# An antibody Fv against a multi-ubiquitin domain-containing protein

The target is a multi-ubiquitin domain-containing protein from Hyphomicrobiales, and the sequence used here may represent just one domain of it.

Target: MSRSSLPPVAALLDRGKTMAEKHESKLIINKKEYEWPQRVITGTEIKVLANSPADWVVNEIVPGPGGDPEISNDQKVDLDQQSEPKGIKRFTTRKATTSPGAA

Starting Fv: VH: EVQLVESGGGLVQPGGSLRLSCAASGFSLGYLILHWVRQAPGKGLEWVASIEISVGETSYADSVKGRFTISADTSKNTAYLQMNSLRAEDTAVYYCARLVISIGNLGARRIYWGQGTLVTVSS VL: DIQMTQSPSSLSASVGDRVTITCRASQSISDWLAWYQQKPGKAPKLLIYSASTLQSGVPSRFSGSRSGTDFTLTISSLQPEDFATYYCQQDDADPWTFGQGTKVEIK

This is the structural model for those sequences.
């Protein structure tokens, strides 16, 4: 059974060309710098952009003791949110942990 | 017009120290990832170190761990490579580099290299 | 670390020749492979990214292809300005790793 839930790269490229929108946001995924043509990105789009498998987990790296929250596939992240003065959000993608007891 | 300009290379004796600078213009380093790559005379390219500047996370090649330190001063828009306990095999041209991956240019991969600065470690 | 095995280490060719350079990755890197041209005293110049996409401003005689973990750079008709050293690079995983280089020399 294939992983048919991720959109193709062409769909991402279409979003980069929609309307006369001139917004470009920056983000970091797995220690690589990306530009994204929209203010908002989803967990699915993060994985497609990073060339990660559909069943991998996305986390946002945040400061502080609360741990790095998971970004679900349909969850929308505002890359330019005003409470984030830096303008650059940082993410990881990683293979899902399916075994009990992993720390 | 993104530019990276390295400086600080020169001749140094084994065991000595040198600090390289990578001055950025046309963009702010403050939230970005910068790499150092070196090339010994007549040899191939070797990645040396990187820094994720917003959080200060660094990574080093095994060949330089414990001897080199990468850092940045965002007020000067400049990254540094502090090289200590230099050896003859550290002789190389040192480049700083920045990679940007953009979907808006149909997956364009932009990489910016400086012109390089030569470090010679010799008696 | 991902190892990039590039071959040949050098070759001699004449203007007009077809030149082929290969890189093999030690594990899957998808299409995250770039090809660079470097001339003495200069920084590397990006030719091909994402295995097969030609960088803007690079002549169409350059092309790249992938078969699994095997990657190929082809120069269809070598020109005088193409005598240089060529490198492949992966950035699928940190650290960046490079092939050892292929020096293309005048026969």
């Amino acid at each position: 059974m294939s992983r048919s839930s991720l959109p193709p790269v062409a769909a991402l490229l279409d979003r980069g060309k929609t309307m006369a929108e001139k917004h470009e946001s920056k983000l970091i995924i797995n220690k690589k710098e990306y530009e994204w043509p929209q203010r908002v990105i989803t967990g699915t789009e993060i994985k497609v952009l990073a060339n990660s498998p559909a069943d991998w987990v996305v986390n946002e790296i945040v400061p502080g003791p609360g741990g790095d929250p998971e970004i679900s596939n349909d969850q929308k992240v505002d890359l330019d949110q005003q409470s984030e003065p830096k303008g650059i959000k940082r993410f990881t993608t990683r293979k899902a942990t399916t075994s009990p007891g992993a720390a | 017009e993104v530019q990276l300009v390295e400086s600080g290379g020169g001749l140094v004796q084994p065991g000595g120290s040198l600090r390289l600078s990578c001055a950025a213009s046309g963009f702010s380093l403050g939230y970005l990832i910068l790499h150092w790559v070196r090339q010994a005379p007549g040899k191939g390219l070797e990645w040396v170190a990187s820094i994720e500047i917003s959080v200060g996370e660094t990574s080093y090649a095994d060949s330089v761990k414990g001897r080199f330190t990468i850092s940045a001063d965002t007020s000067k828009n400049t990254a540094y490579l502090q090289m200590n306990s230099l050896r003859a095999e550290d002789t190389a041209v040192y480049y700083c580099a920045r990679l940007v991956i953009s979907i808006g240019n149909l997956g364009a991969r932009r990489i910016y290299w400086g012109q390089g600065t030569l470090v010679t470690v010799s008696s | 670390d991902i190892q990039m095995t590039q071959s040949p280490s050098s070759l001699s060719a004449s203007v007009g020749d077809r030149v082929t350079i290969t890189c093999r990755a030690s594990q899957s890197i998808s299409d995250w492979l770039a090809w660079y041209q470097q001339k003495p005293g200069k920084a590397p110049k990006l030719l091909i990214y994402s295995a097969s996409t030609l960088q803007s401003g690079v002549p169409s005689r350059f092309s790249g292809s992938r078969s699994g973990t095997d990657f190929t750079l082809t120069i269809s008709s070598l020109q005088p300005e193409d005598f240089a050293t060529y490198y492949c690079q992966q950035d699928d995983a940190d650290p960046w790793t490079f092939g050892q280089g292929t020096k293309v020399e005048i026969k």

The site centers on a strand running from target K32 to W36, with I28 nearby. Around it lie the loop residues K31, P37, N51 and K86 to R90, and the helical residues L13, L49 and A50. In the starting Fv, CDR-H3 pairs backbone to backbone with the strand, CDR-H1 reaches target I28 and I88, CDR-H2 meets target R90, and VL touches target K32 and N51.

Numbering is sequential along each chain and follows no antibody scheme. All structures here are computed, and all outcomes come from evaluating their interfaces, so nothing is measured.

## Design 1: VH L32K and VL A93T

With VH L32K and VL A93T, predicted affinity rises over the starting Fv. In CDR-H1, the leucine lies against target E33 and I88, while the lysine keeps only E33. Neighboring VH I33 gains a backbone hydrogen bond to that glutamate, and VH R98 is no longer close to the like charge of target K26. VL 93, in CDR-L3, has no lasting contact as either residue.

A positive side chain plausibly suits the acidic E33, although no salt bridge to it appears and neither change is tested alone. Both carry forward.

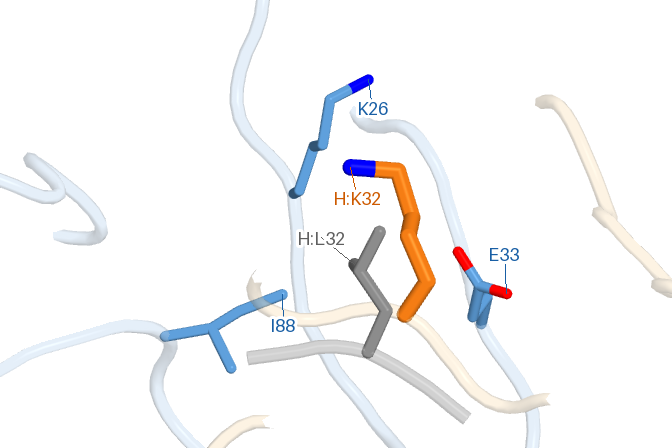
VH L32K near target K26, E33 and I88, with the old side chain in gray, the new one in orange and target residues in blue. Here and below, any dashes link polar atoms that lie close in one sampled model; the text goes by what most predictions agree on, which may be fewer bonds.

## Design 2: VH S102I, VL S30T and VL D94E

The modelled interaction gets stronger when VH S102I, VL S30T and VL D94E are added. VH 102, in CDR-H3, trades a hydrogen bond to target E35 for packing against it, and VH R110 loses its salt bridge to the same residue. In CDR-L1, threonine keeps the serine's hydrogen bond to target N51 and adds packing. VL 94 only grazes target K31 before and after.

Added nonpolar contact may outweigh the lost polar bonds, but the credit cannot be divided. This becomes the best design so far.

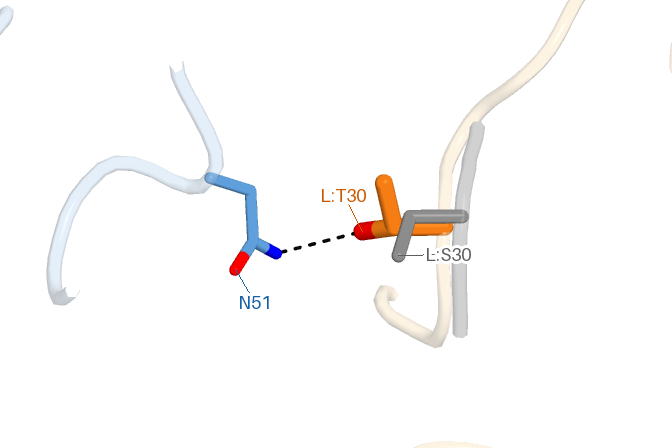
VL S30T beside target N51, with the old binder laid onto the new pose.

## Design 3: VH L106M

VH L106M leaves predicted affinity about where it was. The CDR-H3 leucine only brushes target K17, and methionine finds no steady partner, so there seems to be little at stake here. Leucine stays.

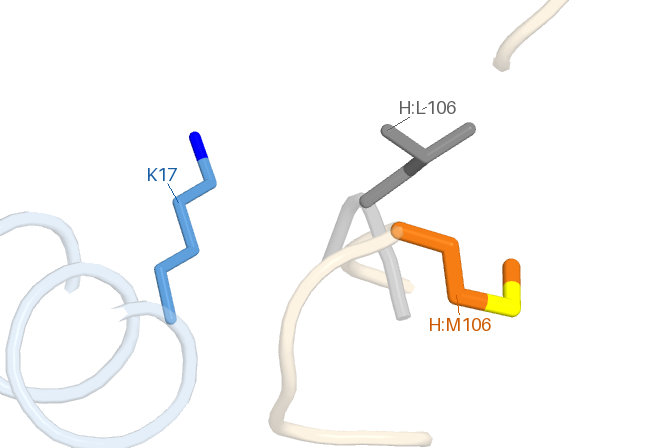
VH L106M shown with target K17.

## Design 4: VH K32F

VH K32F is expected to hurt badly. The lysine rests against target E33, whereas the phenylalanine variant cannot be placed on the target with confidence. Both leucine and lysine fit here, which suggests that a rigid aromatic ring is the wrong shape for the space. The change is dropped.

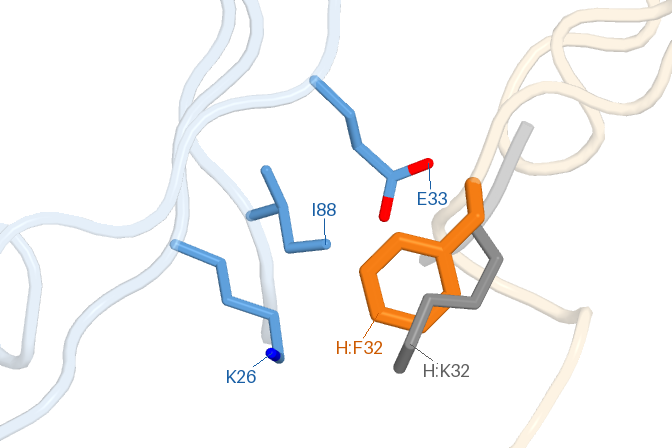
VH K32F shown with target K26, E33 and I88.

## Design 5: VH K32G and VH I103L

Predicted affinity falls with VH K32G and VH I103L. Glycine leaves almost no contact with target E33, and VH R98 again sits near target K26. In CDR-H3, I103 packs against target L13, W36, P37 and L49 and makes a backbone hydrogen bond with E35. Leucine keeps W36 and L49 and reaches V9, but gives up the rest, including that bond.

Either change could loosen the hold on the strand, and neither is kept.

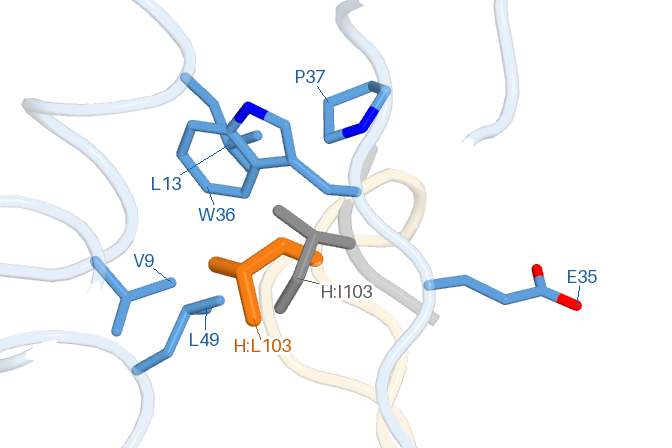
VH I103L among target V9, L13, E35, W36, P37 and L49.

## Design 6: VH S59Y and VH G107N

VH S59Y with VH G107N makes the modelled interaction much weaker. The CDR-H2 serine hydrogen-bonds to target K31, while tyrosine merely lies against it. In CDR-H3, position 107 goes from a faint touch on target L13 to no stable contact.

The binding pose also shifts, and VH I33 loses both its packing and its backbone bond to target E33. Extra bulk at either position may displace the Fv. Both changes are discarded.

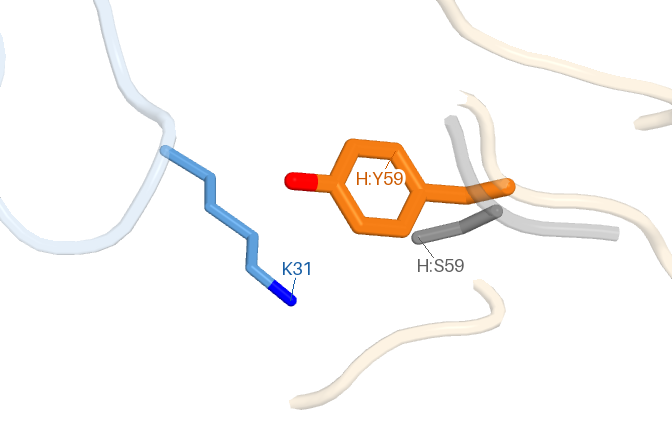
VH S59Y next to target K31.

## Design 7: VH E52K, V55I and E57R

Together, VH E52K, V55I and E57R cause a steep fall in predicted affinity. In the best design so far, both CDR-H2 glutamates form salt bridges with target R90, V55 packs against it, and E52 also touches target I28. The variant has no reliable pose.

Turning two acids into bases beside an arginine probably replaces attraction with repulsion, although the effect of V55I cannot be separated out. CDR-H2 stays as it was.

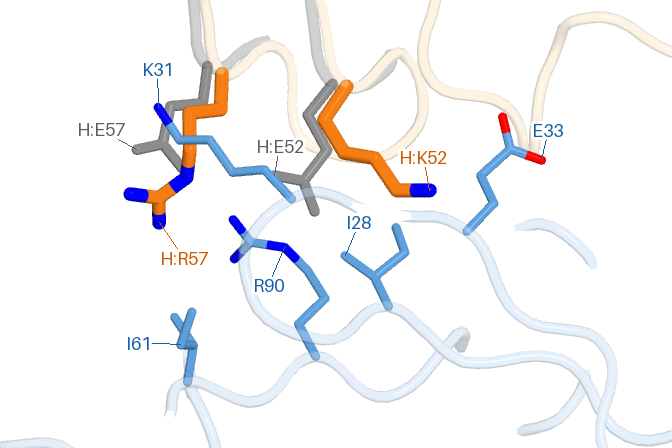
VH E52K and E57R near target I28, K31, E33 and R90, with the variant laid onto the earlier design's pose.

## Design 8: VH Y31K, I101L and G104T

The combination of VH Y31K, I101L and G104T is expected to hurt a great deal. Beforehand, Y31 in CDR-H1 packs against target K26 and I88. In CDR-H3, I101 lies on target K32 and Y34 while its backbone bonds to E33 and E35, and G104 skims target L13, K17 and P37.

No trustworthy pose remains, so the causes are guesses. Lysine may be repelled by target K26, leucine favors a strand less than isoleucine does, and threonine may crowd the loop. None is retained.

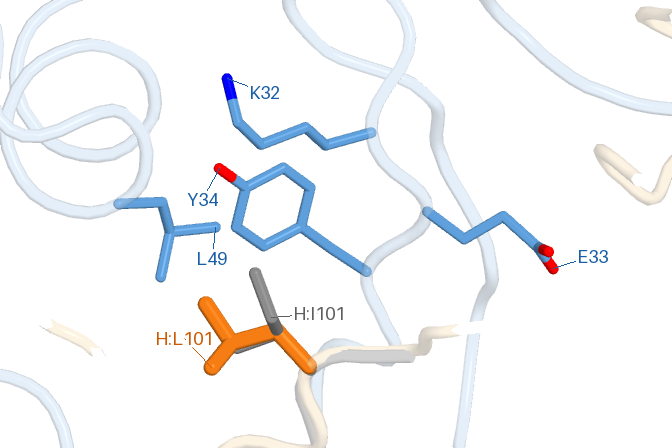
VH I101L shown with target K32, E33, Y34 and L49.

## Design 9: VH L99F

With VH L99F alone, predicted affinity rises sharply. The residue's own contacts do not explain this, since the CDR-H3 leucine hardly touches target K32 and E33, and phenylalanine only grazes E33.

The differences lie around it. VH R110 regains its salt bridge to target E35, VH R98 packs against E33, and VH Y31 moves from target K26 to K86, while VL T30 loses packing on N51 and VL D92 loses a backbone bond to K32. The ring may brace CDR-H3 and so position its neighbors better. This is now the best design so far.

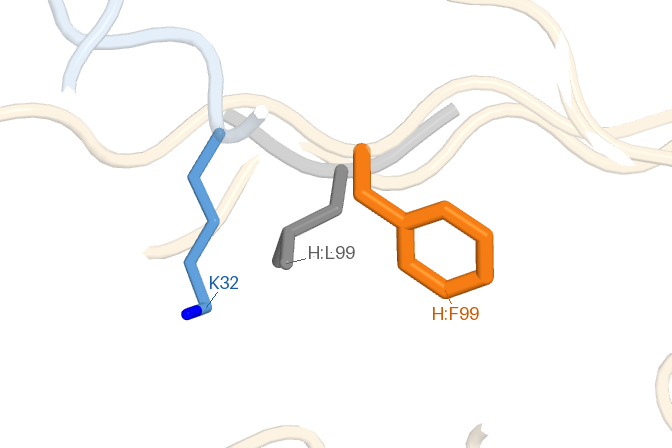
VH L99F shown with target K32.

## Design 10: VH I33F and VH I101K

The modelled interaction gets far weaker with VH I33F and VH I101K. I33 nestles among target I28, K31, K32 and E33, with a backbone bond to E33, and I101 pairs with the strand beside target K32 and Y34. After the changes, the Fv has no dependable placement.

Phenylalanine may be too large for its niche, and lysine would bring a positive charge close to target K32. Both isoleucines stay.

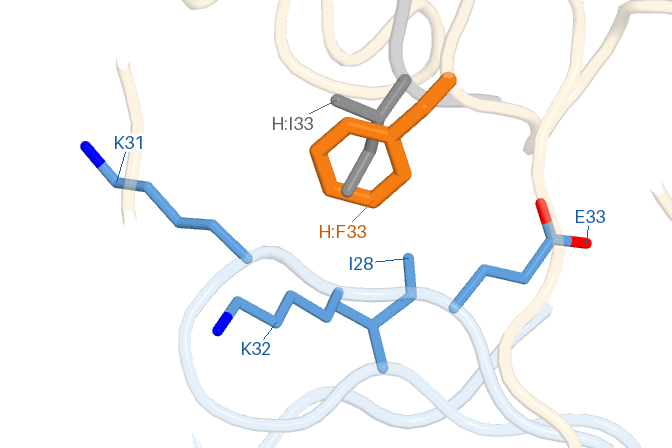
VH I33F among target I28, K31, K32 and E33.

## Design 11: VH Y31Q and VH R98K

VH Y31Q and VH R98K lower predicted affinity by a wide margin. The tyrosine covers target K86, G87 and I88 and hydrogen-bonds to the K86 backbone. Glutamine bonds to the I88 backbone instead and loses K86. At the base of CDR-H3, lysine preserves the arginine's salt bridge to target E33 but not its packing.

Polar bonds survive at both positions, which suggests that the broad, flat ring and guanidinium group also matter. The pair is rejected.

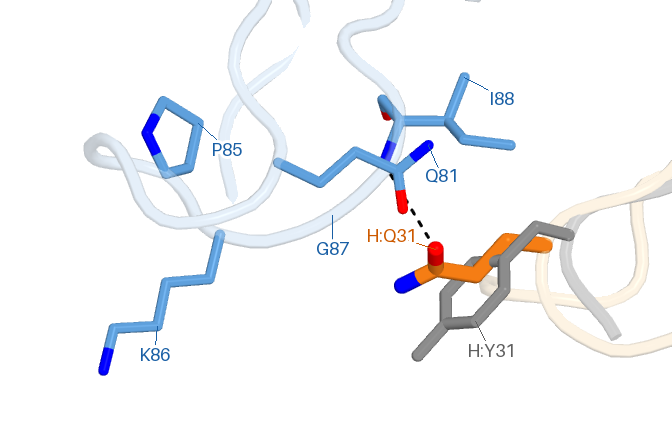
VH Y31Q beside target Q81, P85, K86, G87 and I88.

## Design 12: VH I103V and VL D91E

VH I103V with VL D91E is expected to make little difference. Valine loses target Y34 but keeps W36, P37, L49 and the backbone bond with E35. In CDR-L3, glutamate retains the backbone hydrogen bond to target K32 without the aspartate's packing.

Valine branches at the beta carbon, as isoleucine does, which may be what preserves the strand pairing. The best design so far is unchanged.

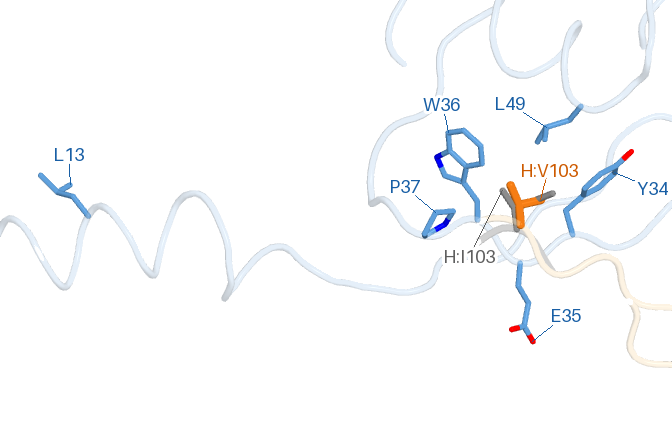
VH I103V among target L13, Y34, E35, W36, P37 and L49.

## Design 13: VH G107I

VH G107I weakens the modelled interaction. Glycine has no steady contact and isoleucine adds packing on target V9, so the contacts do not account for the loss. Asparagine here is also part of a poorer design, hinting that the loop needs glycine's flexibility or small size. Glycine remains.

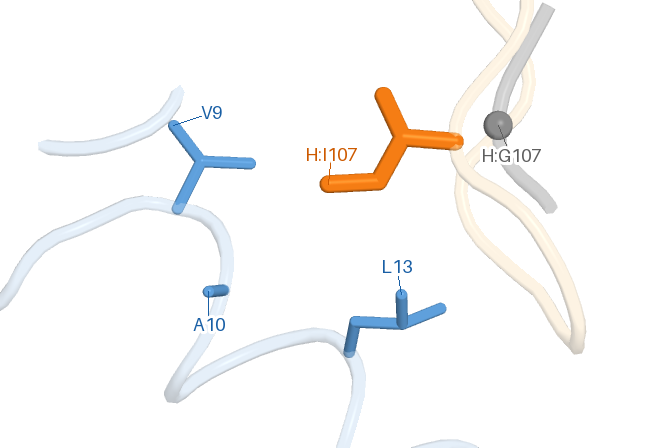
VH G107I near target V9, A10 and L13.

## Design 14: VH I103L, VH R110G and VL D91N

Predicted affinity falls a long way with VH I103L, VH R110G and VL D91N. Leucine gains target L13 but loses Y34, P37 and, once again, the backbone bond with E35. Glycine removes the CDR-H3 salt bridge to that same glutamate. Asparagine keeps the backbone bond to target K32 but lacks the aspartate's charge and packing.

VL W32 and D92 pick up contacts, evidently too little to compensate. The weakened grip on target E35 is a likely contributor, and all three changes are set aside.

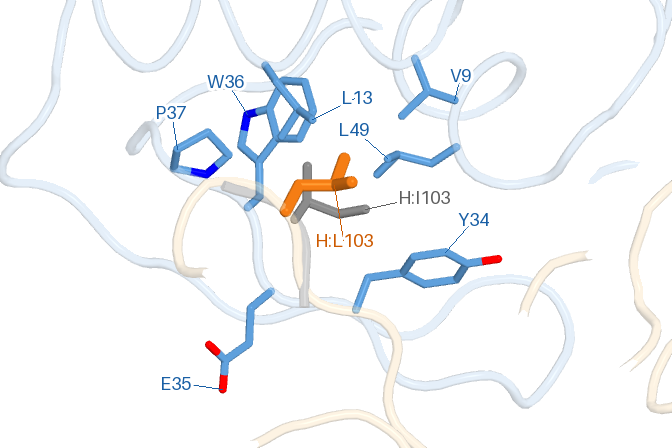
VH I103L shown with target V9, L13, Y34, E35, W36, P37 and L49.

## Design 15: VH I103Y

On its own, VH I103Y is expected to hurt. Tyrosine keeps target W36, L49 and the backbone bond with E35, but leaves Y34 and P37 for V9, L12 and L13. Elsewhere, VL E94 loses a salt bridge to target K31.

Like leucine, tyrosine lacks a beta branch and loses P37, so a compact fit against the strand appears more valuable than a longer reach. Isoleucine is retained.

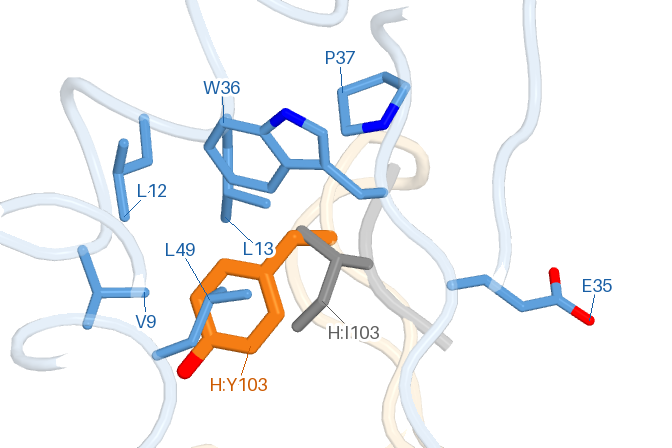
VH I103Y among target V9, L12, L13, E35, W36, P37 and L49.

## Design 16: VH L106T, VL D91E and VL E94D

VH L106T, VL D91E and VL E94D leave the modelled interaction much weaker. VH 106 has no lasting contact either way, and VL E91 again keeps its backbone bond to target K32 while losing packing. At VL 94, the shorter aspartate scarcely reaches target K31, and the salt bridge goes. VL W32 also loses its hydrogen bond to the backbone of target A50.

Since D91E is tolerated in design 12, E94D is a reasonable suspect, though it is not isolated. These changes are not adopted.

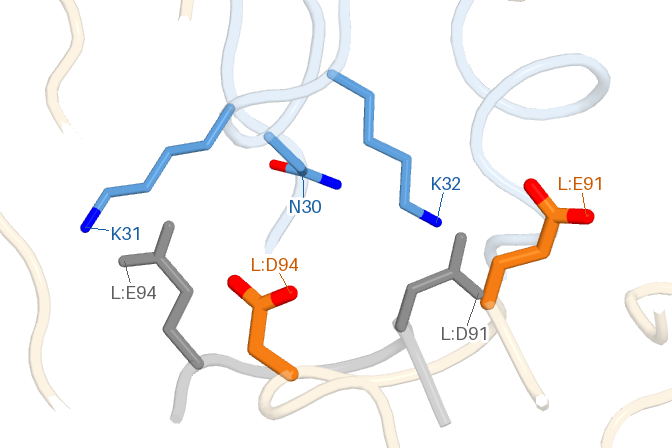
VL D91E and E94D near target N30, K31 and K32.

## The final design

Design 9 is the best overall, with a confidently modelled interface and far higher predicted affinity than the starting Fv. It carries VH L32K, L99F and S102I, and VL S30T, A93T and D94E.

Final Fv: VH: EVQLVESGGGLVQPGGSLRLSCAASGFSLGYKILHWVRQAPGKGLEWVASIEISVGETSYADSVKGRFTISADTSKNTAYLQMNSLRAEDTAVYYCARFVIIIGNLGARRIYWGQGTLVTVSS VL: DIQMTQSPSSLSASVGDRVTITCRASQSITDWLAWYQQKPGKAPKLLIYSASTLQSGVPSRFSGSRSGTDFTLTISSLQPEDFATYYCQQDDTEPWTFGQGTKVEIK

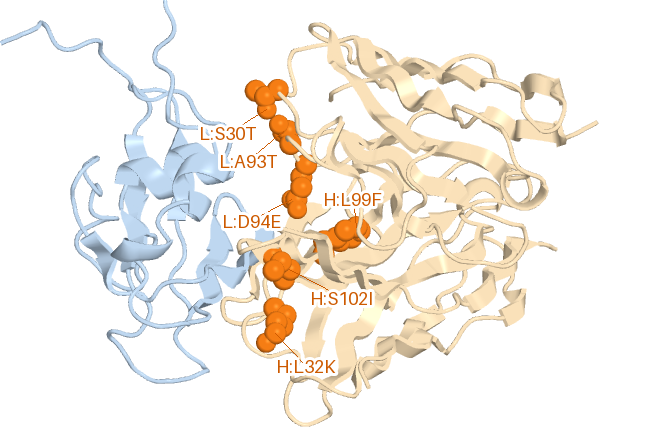
The final complex, with the target in pale blue, the binder in pale orange and the side chains that differ from the start as orange spheres.

## What this target wants from a binder

The predictions favor a CDR-H3 that pairs with the target backbone at E33 and E35. That means keeping isoleucine at VH 101 and a beta-branched residue, isoleucine or valine, at VH 103 against target W36, P37 and L49. Phenylalanine at VH 99 is the one gain traced to a single change, and it probably acts indirectly.

They also favor matched charges around the strand: VH K32 and R98 at target E33, VH R110 at E35, VH E52 at R90, and VH E57 and VL E94 at K31. VH Y31 covers the K86 to I88 loop, VH I33 fills the niche beside target I28, and VL W32 and D91 hold target K32. Much of this rests on combined changes, so individual preferences are less certain than the pattern.

The models argue against an aromatic ring at VH 32 or 103 and against a bulky side chain at VH 107. More tentatively, they disfavor positive charges facing target R90, leucine at VH 103, extra bulk at VH 33 or 59, and a shorter acid at VL 94. New contact with the helix around target V9 brings no predicted gain in any design that makes it.